Student: The target is a bacterial ferrous iron transporter FeoA-like domain-containing protein, and the binder is a nanobody, each numbered sequentially along its chain.

Target: MSNKVLSSLNVGQLAVISQINASNQKKIKLLGLGINTGASISILRNRSGDMVIAMGNARISLGKTLATLIEVKEL

Starting design: EVQLVESGGGVVQPGGSLRLSCAASGFDFSLQILYWYRQAAGIERELIASITDFGETYYVDSVKGRFTISRDNSENTMYLQMNSLRAEDTGLYYCTAVGWIRTGSGHYGLKKYWGQGTLVTVSS

Structure prediction before any mutation:
């Protein structure tokens, strides 16, 4: 079973965050944005890894540095 | 209650064009990601295009350059303009929307809503 990197997903794709491969400092940043394992997301924009994702009504901008550290399972 | 109703399907010659519509109700249309799927006989439904509430679009390679997805939030309607139609485009076309469902503890789950489909036949 392989996960995909968040930054590889296309607009409209649905996924669940499965793992965050980041330093504790970056994990704290992501948690402050509401990004944690088990969260369901959809992809609203992807510009070469610079992304906007949806979590419920929230719209979250992620730079490619952070987006490449997040693994997801496609839904 | 969420409802999605497709229309605009029909029979068309190869190289022809059709415009499909998806009329939606029962949810805040302007906030939703919207999708077109198609299903050929004996094959599972496949995603062919999507459009976000920002207007960002995605197309699978087999339709890219020929199909255009769009939305009109004032009419609660999504469209699929299909040009240069081929026999392999024949199938039942569905519109889909995704809703967010609370699962507890501040998390959201996802639910897909489907229309009944509209038939497109490209006869050679």
């Amino acid at each position: 079973m392989s996960n995909k990197v968040l930054s590889s997903l296309n607009v409209g794709q649905l996924a669940v965050i499965s793992q965050i491969n980041a330093s504790n400092q970056k994990k704290i940043k992501l948690l402050g944005l509401g990004i944690n394992t088990g969260a369901s997301i959809s992809i609203l924009r992807n510009r070469s890894g610079d992304m906007v994702i949806a979590m419920g009504n929230a719209r979250i901008s992620l730079g490619k540095t952070l987006a490449t550290l997040i693994e997801v399972k496609e839904l | 209650e969420v409802q999605l109703v497709e229309s605009g399907g029909g029979v068309v010659q190869p190289g022809g064009s059709l415009r499909l519509s998806c009329a939606a109700s029962g949810f805040d249309f302007s906030l939703q990601i919207l999708y077109w799927y198609r299903q050929a006989a004996g094959i599972e439904r496949e995603l062919i295009a999507s459009i976000t509430d920002f207007g960002e679009t995605y197309y699978v390679d087999s339709v890219k350059g020929r199909f255009t997805i769009s939305r009109d939030n004032s009419e609660n309607t999504m469209y699929l303009q299909m040009n240069s139609l081929r026999a392999e485009d024949t199938g039942l076309y569905y519109c889909t929307a995704v809703g967010w469902i609370r699962t507890g503890s501040g998390h959201y789950g996802l639910k897909k809503y489907w229309g009944q489909g509209t038939l497109v036949t490209v006869s050679s």

How does this design sit?

Tutor: The structures and outcomes here are all computed, not measured. In CDR1, the binder's Ile33 rests on target Leu44, and Tyr35 hydrogen-bonds to target Gly12's backbone. CDR2 also covers Leu44, while its Asp53 forms a salt bridge with target Arg59 and its Glu56 with target Arg45 and Arg47. In CDR3, Trp100 lies across target Ser40, Ile41, Ala54, Met55 and Gly56, while Val98 and Leu110 meet target Leu14. This is our first template, the best design so far, against which a trial is judged.

Student: Which way does predicted affinity move with binder edits Asp53 to Glu, Glu56 to Trp, Trp100 to His and Tyr108 to Gln?

Tutor: Downward. The old residues supply the three salt bridges and much CDR3 packing. The variant cannot be placed reliably, and no single edit can be blamed.

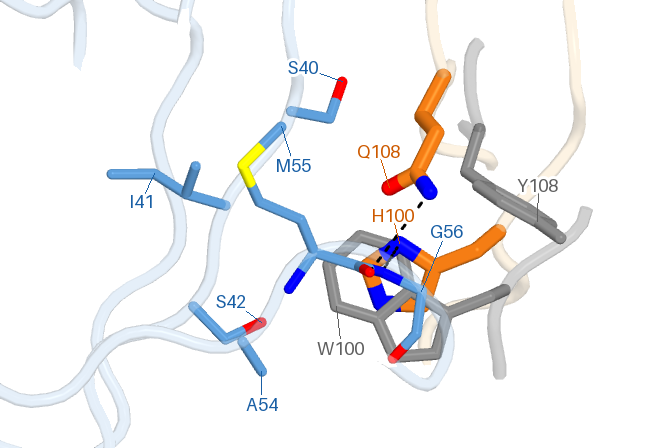
Trp100 to His and Tyr108 to Gln near target Ser40 and Gly56, with old side chains gray, new ones orange and target residues blue. Throughout, dashed lines are the polar contacts of just the one model drawn; a bond that most other predictions lack is treated as absent in the text.

Student: Is Leu110 to Phe predicted to improve on the template?

Tutor: Yes, an improvement. Phe keeps leucine's contacts with target Leu14 and Ser40 and adds Ile41, Ser42 and Leu75. The broad ring probably covers this largely nonpolar patch more fully. Phe110 joins the template.

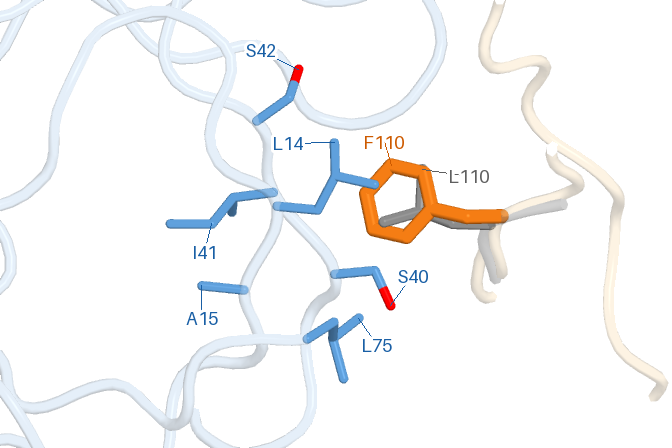
Leu110 to Phe near target Leu14, Ile41 and Leu75.

Student: Describe the change in predicted affinity from Thr52 to Lys with Phe110 to Asn.

Tutor: It falls sharply. In the template, Thr52 of CDR2 lies against target Leu44 and hydrogen-bonds to its backbone. Lysine may crowd that spot, and polar asparagine may cover the ring's patch poorly, but the pose is uncertain and the effects cannot be separated.

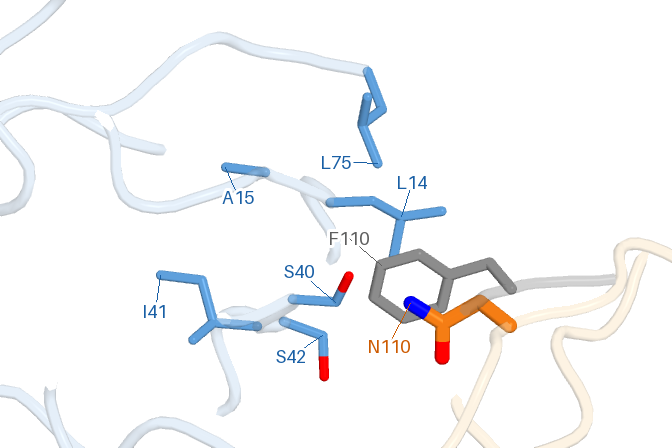
Phe110 to Asn, overlaid on the earlier pose, near target Leu14 and Leu75.

Student: Is Ile33 to Leu with Tyr58 to Ser expected to keep, gain or lose binding?

Tutor: Likely to lose it. Ile33 sits against target Gly12 and Leu44, whereas leucine only grazes Leu14, Ser42 and Leu44. In CDR2, Tyr58 covers target Asn10 and Val11, whereas little serine hardly reaches Val11. Either loss could matter.

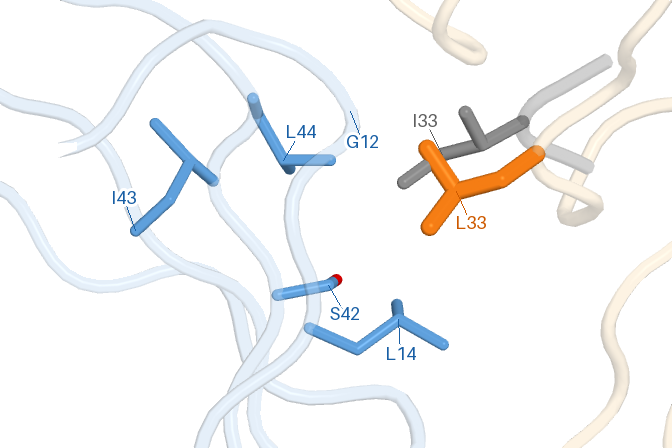
Ile33 to Leu near target Gly12 and Leu44.

Student: Does Phe110 to Met make a better predicted binder?

Tutor: No, a much worse one, with no dependable pose. Methionine is nonpolar but flexible, so the patch around target Leu14 and Leu75 seems to need shape as well as greasiness.

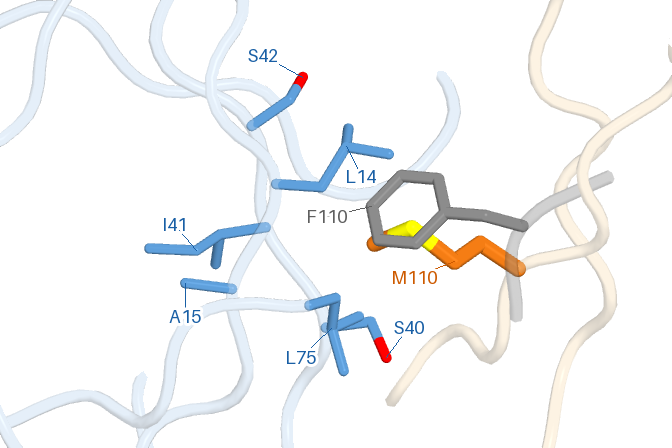
Phe110 to Met near target Leu14, Ser40 and Leu75.

Student: With Val98 to Ala, would predicted binding suffer?

Tutor: No, it holds steady. Alanine nearly loses touch with target Leu14. Elsewhere, hydrogen bonds to target Ser40, Gly56 and Arg59 appear while some CDR2 contacts vanish, perhaps an even trade. The template keeps valine.

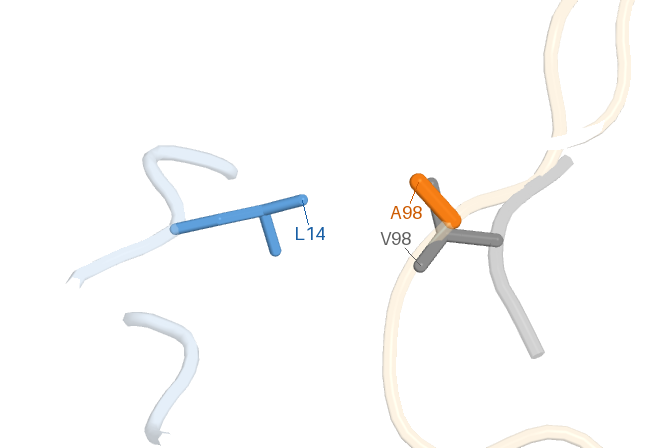
Val98 to Ala beside target Leu14.

Student: Which way does predicted affinity move with Phe110 to Ile?

Tutor: Downward. Isoleucine still meets target Leu14, Ser40 and Leu75 but misses Ile41 and Ser42. A compact, branched side chain apparently cannot match the ring's span.

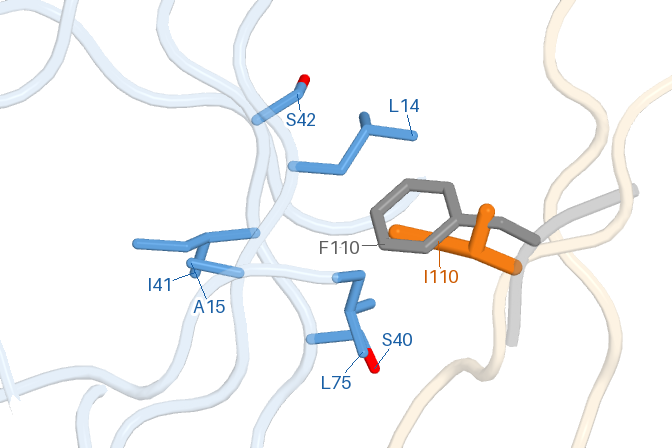
Phe110 to Ile near target Leu14, Ile41 and Ser42.

Student: Is Phe110 to Tyr a predicted improvement?

Tutor: No, a step backward. Tyrosine adds only a hydroxyl, which may be costly to bury near target Leu14 and Leu75. That is tentative, since the variant's placement is unclear.

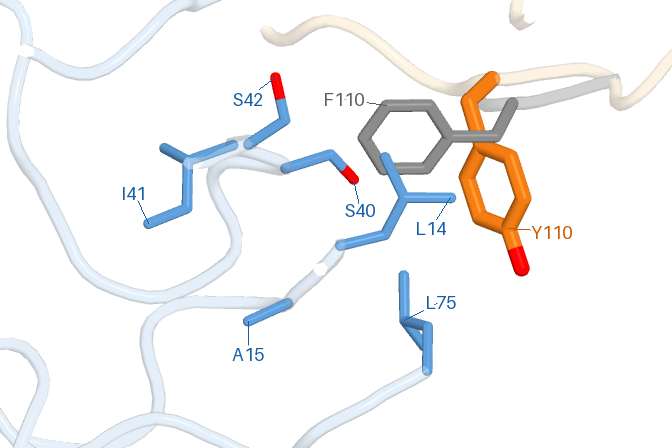
Phe110 to Tyr near target Leu14 and Leu75.

Student: Describe what Gly109 to Pro does to predicted affinity.

Tutor: It falls steeply. This CDR3 glycine only brushes target Ser40, so lost contact hardly explains it. Proline restricts the backbone and may distort the loop, though there is no trustworthy pose to confirm that.

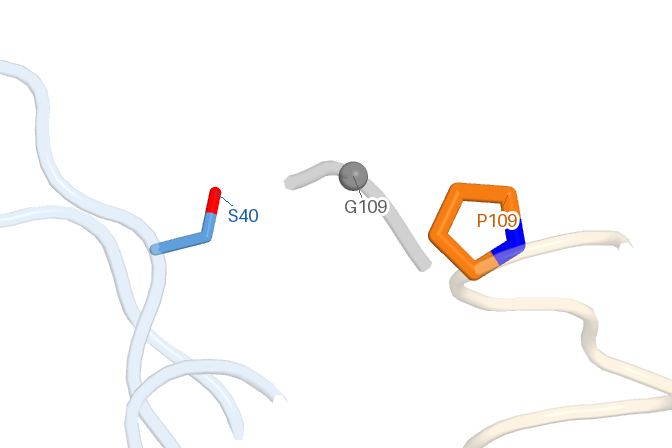
Gly109 to Pro, overlaid on the earlier pose, beside target Ser40.

Student: Should we expect Tyr108 to Asp to keep, gain or lose binding?

Tutor: Likely to lose it. This CDR3 residue's backbone still hydrogen-bonds to target Ser40, but the ring's contact with target Gly56 disappears, as do some CDR2 contacts. A short, charged side chain seems a poor substitute.

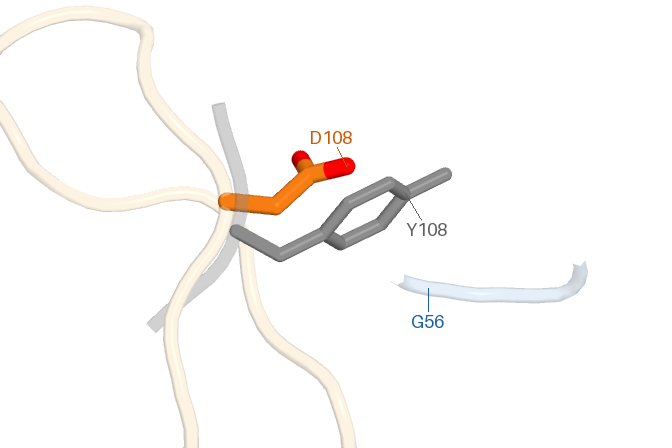
Tyr108 to Asp beside target Gly56.

Student: Does Phe54 to Ile make a better binder in the predictions?

Tutor: Yes, it does. This CDR2 ring touches target Leu44, Arg45, Val52 and Arg59, while isoleucine keeps only Leu44, so the contacts don't explain the gain. Ile54 enters the template.

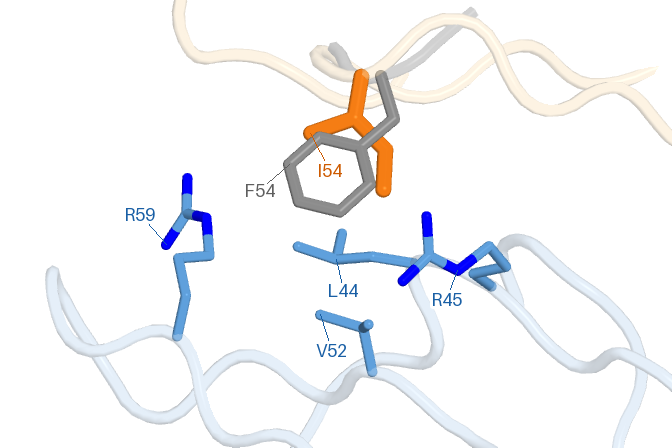
Phe54 to Ile near target Leu44, Val52 and Arg59.

Student: On this template, would modelled binding suffer from Val98 to Ala?

Tutor: No, it stays level. Contact with target Leu14 fades again, and the binder's Trp100 and Tyr108 change hydrogen-bond partners. Valine's packing looks dispensable, but the template is unchanged.

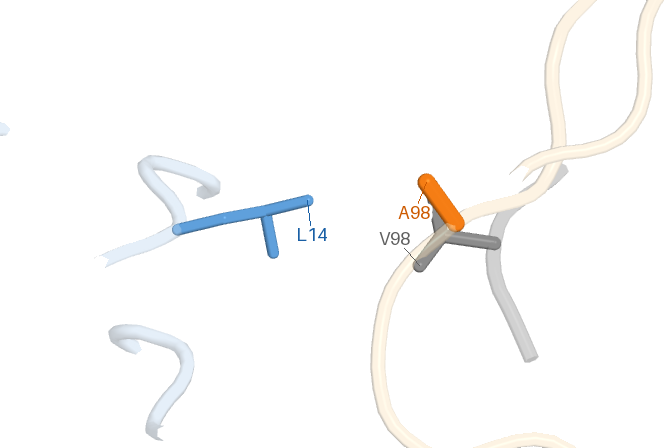
Val98 to Ala beside target Leu14.

Student: Where does predicted affinity go with Trp100 to Phe?

Tutor: Nowhere much. The smaller ring covers the same five target residues, although tryptophan's hydrogen bond to target Gly56's backbone is lost. Coverage may matter more than that bond. The template retains Trp100.

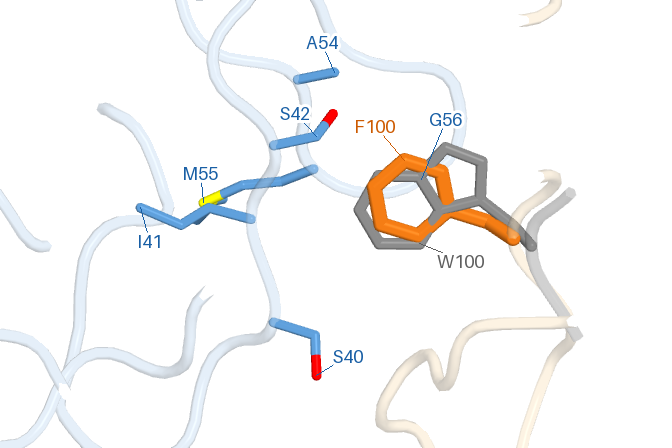
Trp100 to Phe near target Ile41, Ala54 and Gly56.

Student: Is Glu56 to Asp predicted to beat the template?

Tutor: Yes, an improvement. In the template, glutamate's only salt bridge is to target Arg47. Aspartate gives up touching Leu44 but pairs with both Arg45 and Arg47, so the shorter chain probably positions the charge better. Asp56 is carried forward.

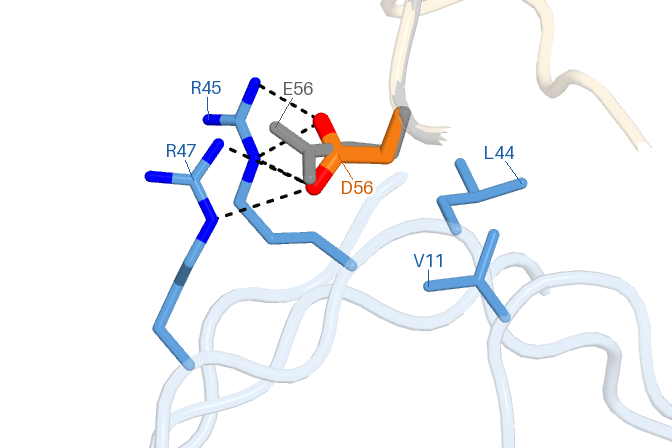
Glu56 to Asp near target Arg45 and Arg47.

Student: Describe the change in predicted affinity from Val98 to Ala with Tyr108 to Trp.

Tutor: It rises, and both edits join the template. Trp108 loses the backbone hydrogen bond to target Ser40 but lays its larger ring on target Gly56 and Asn57. Ala98 scarcely reaches target Leu14. Its neutrality on earlier templates points toward tryptophan, though that edit is not tested alone. Meanwhile, the binder's Trp100 slips off target Ile41 and Ala54.

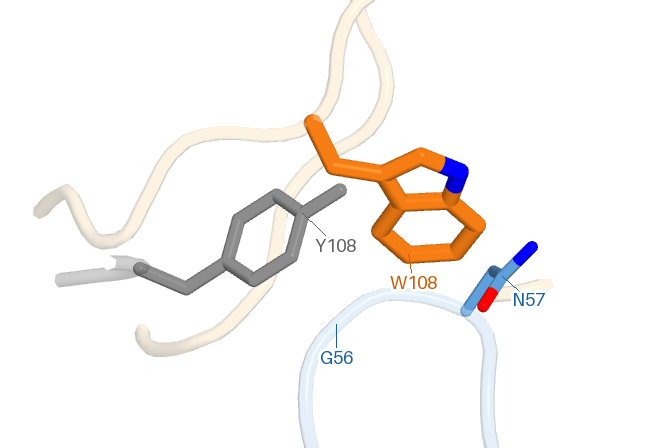
Tyr108 to Trp near target Gly56 and Asn57, with the old binder overlaid on the new pose.

Student: Is Trp100 to Phe now expected to keep, gain or lose binding?

Tutor: Likely to lose a great deal. Here tryptophan hydrogen-bonds to target Ser40's backbone and touches Ser40, Met55 and Gly56. Phenylalanine loses both the bond and Met55, apparently leaving it too little to hold in this setting.

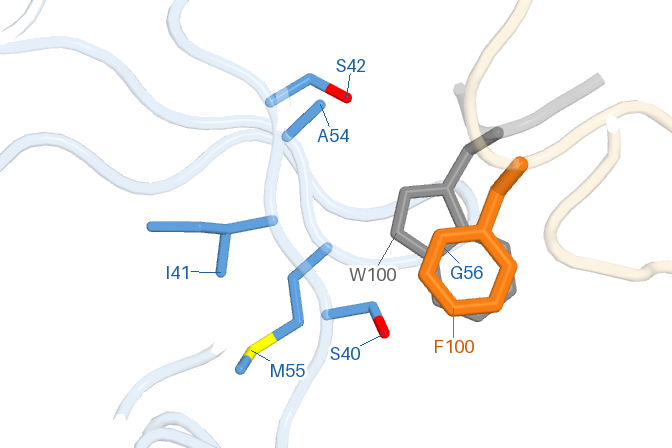
Trp100 to Phe near target Ser40, Met55 and Gly56.

Student: Do Leu31 to Thr, Gln32 to Ala, Trp100 to Phe and Ile101 to Val together make a better predicted binder?

Tutor: Yes, they do, and all enter the template. Phe100 lacks tryptophan's hydrogen bond but reaches target Ile41 and Ala54 as well as Ser40, Met55 and Gly56, and the binder's Trp108 backbone now bonds to Ser40. In CDR1, Thr31 loses leucine's backbone hydrogen bond to target Arg59. Binder positions 32 and 101 make no lasting contact before or after. The accompanying edits may help the ring settle, but none can be credited individually.

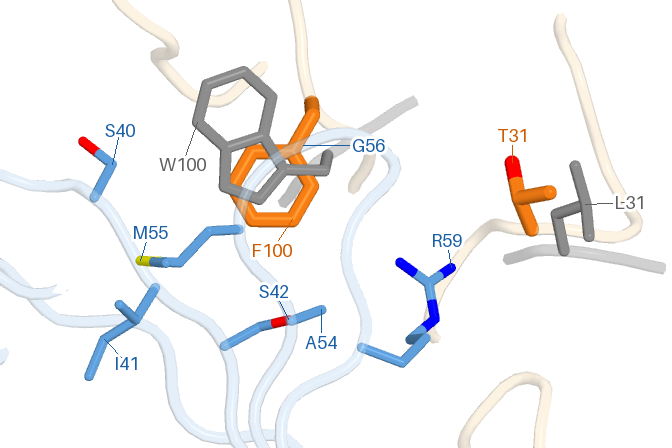
Trp100 to Phe and Leu31 to Thr with target Ile41, Ala54 and Arg59.

Student: With Asp28 to Thr, would predicted binding suffer?

Tutor: No, it holds steady. Neither residue at this CDR1 position consistently touches the target, and the template keeps Asp28.

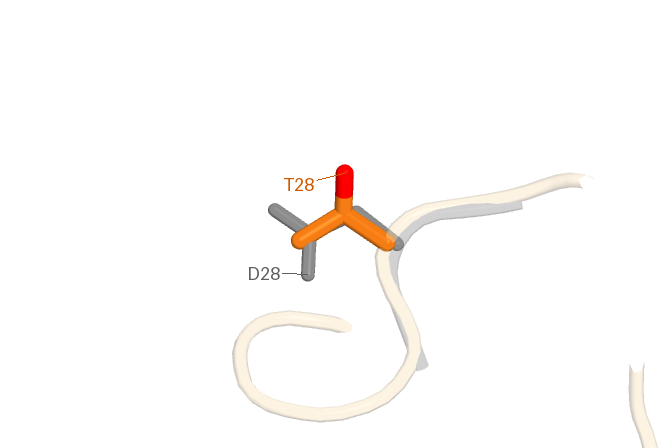
Asp28 to Thr, with no target residue near enough to draw.

Student: Which design is best overall?

Tutor: The current template, with Thr31, Ala32, Ile54, Asp56, Ala98, Phe100, Val101, Trp108 and Phe110. It is predicted to bind far better than the start, with a confidently modelled interface.

Final design: EVQLVESGGGVVQPGGSLRLSCAASGFDFSTAILYWYRQAAGIERELIASITDIGDTYYVDSVKGRFTISRDNSENTMYLQMNSLRAEDTGLYYCTAAGFVRTGSGHWGFKKYWGQGTLVTVSS

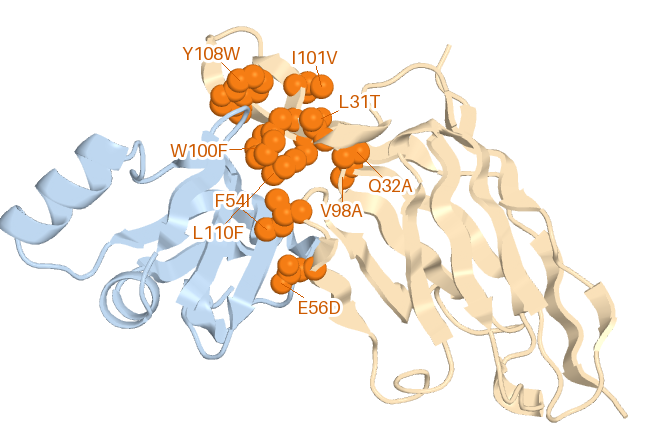
The final complex, with the target pale blue, the binder pale orange and side chains that differ from the start as orange spheres.

Student: What does this target want from a binder?

Tutor: The predictions favor an aromatic CDR3: Phe110 on the target's Leu14 and Leu75 patch, Trp108 against target Gly56, and a ring at 100 over target Ser40, Met55 and Gly56, where the choice of Phe or Trp depends on the surrounding sequence. In CDR2, they favor Asp53 and Asp56 facing the target's arginines and nonpolar Ile54 on target Leu44. The binder's Ile33, Tyr35, Ser50, Thr52 and Tyr58 supply further packing and hydrogen bonds, although none of these, nor Asp53, is tested alone.

The predictions disfavor aliphatic or more polar replacements for Phe110, proline at 109 and aspartate at 108. They also caution against judging an edit on one template only, since the same change can be neutral, harmful or part of a gain.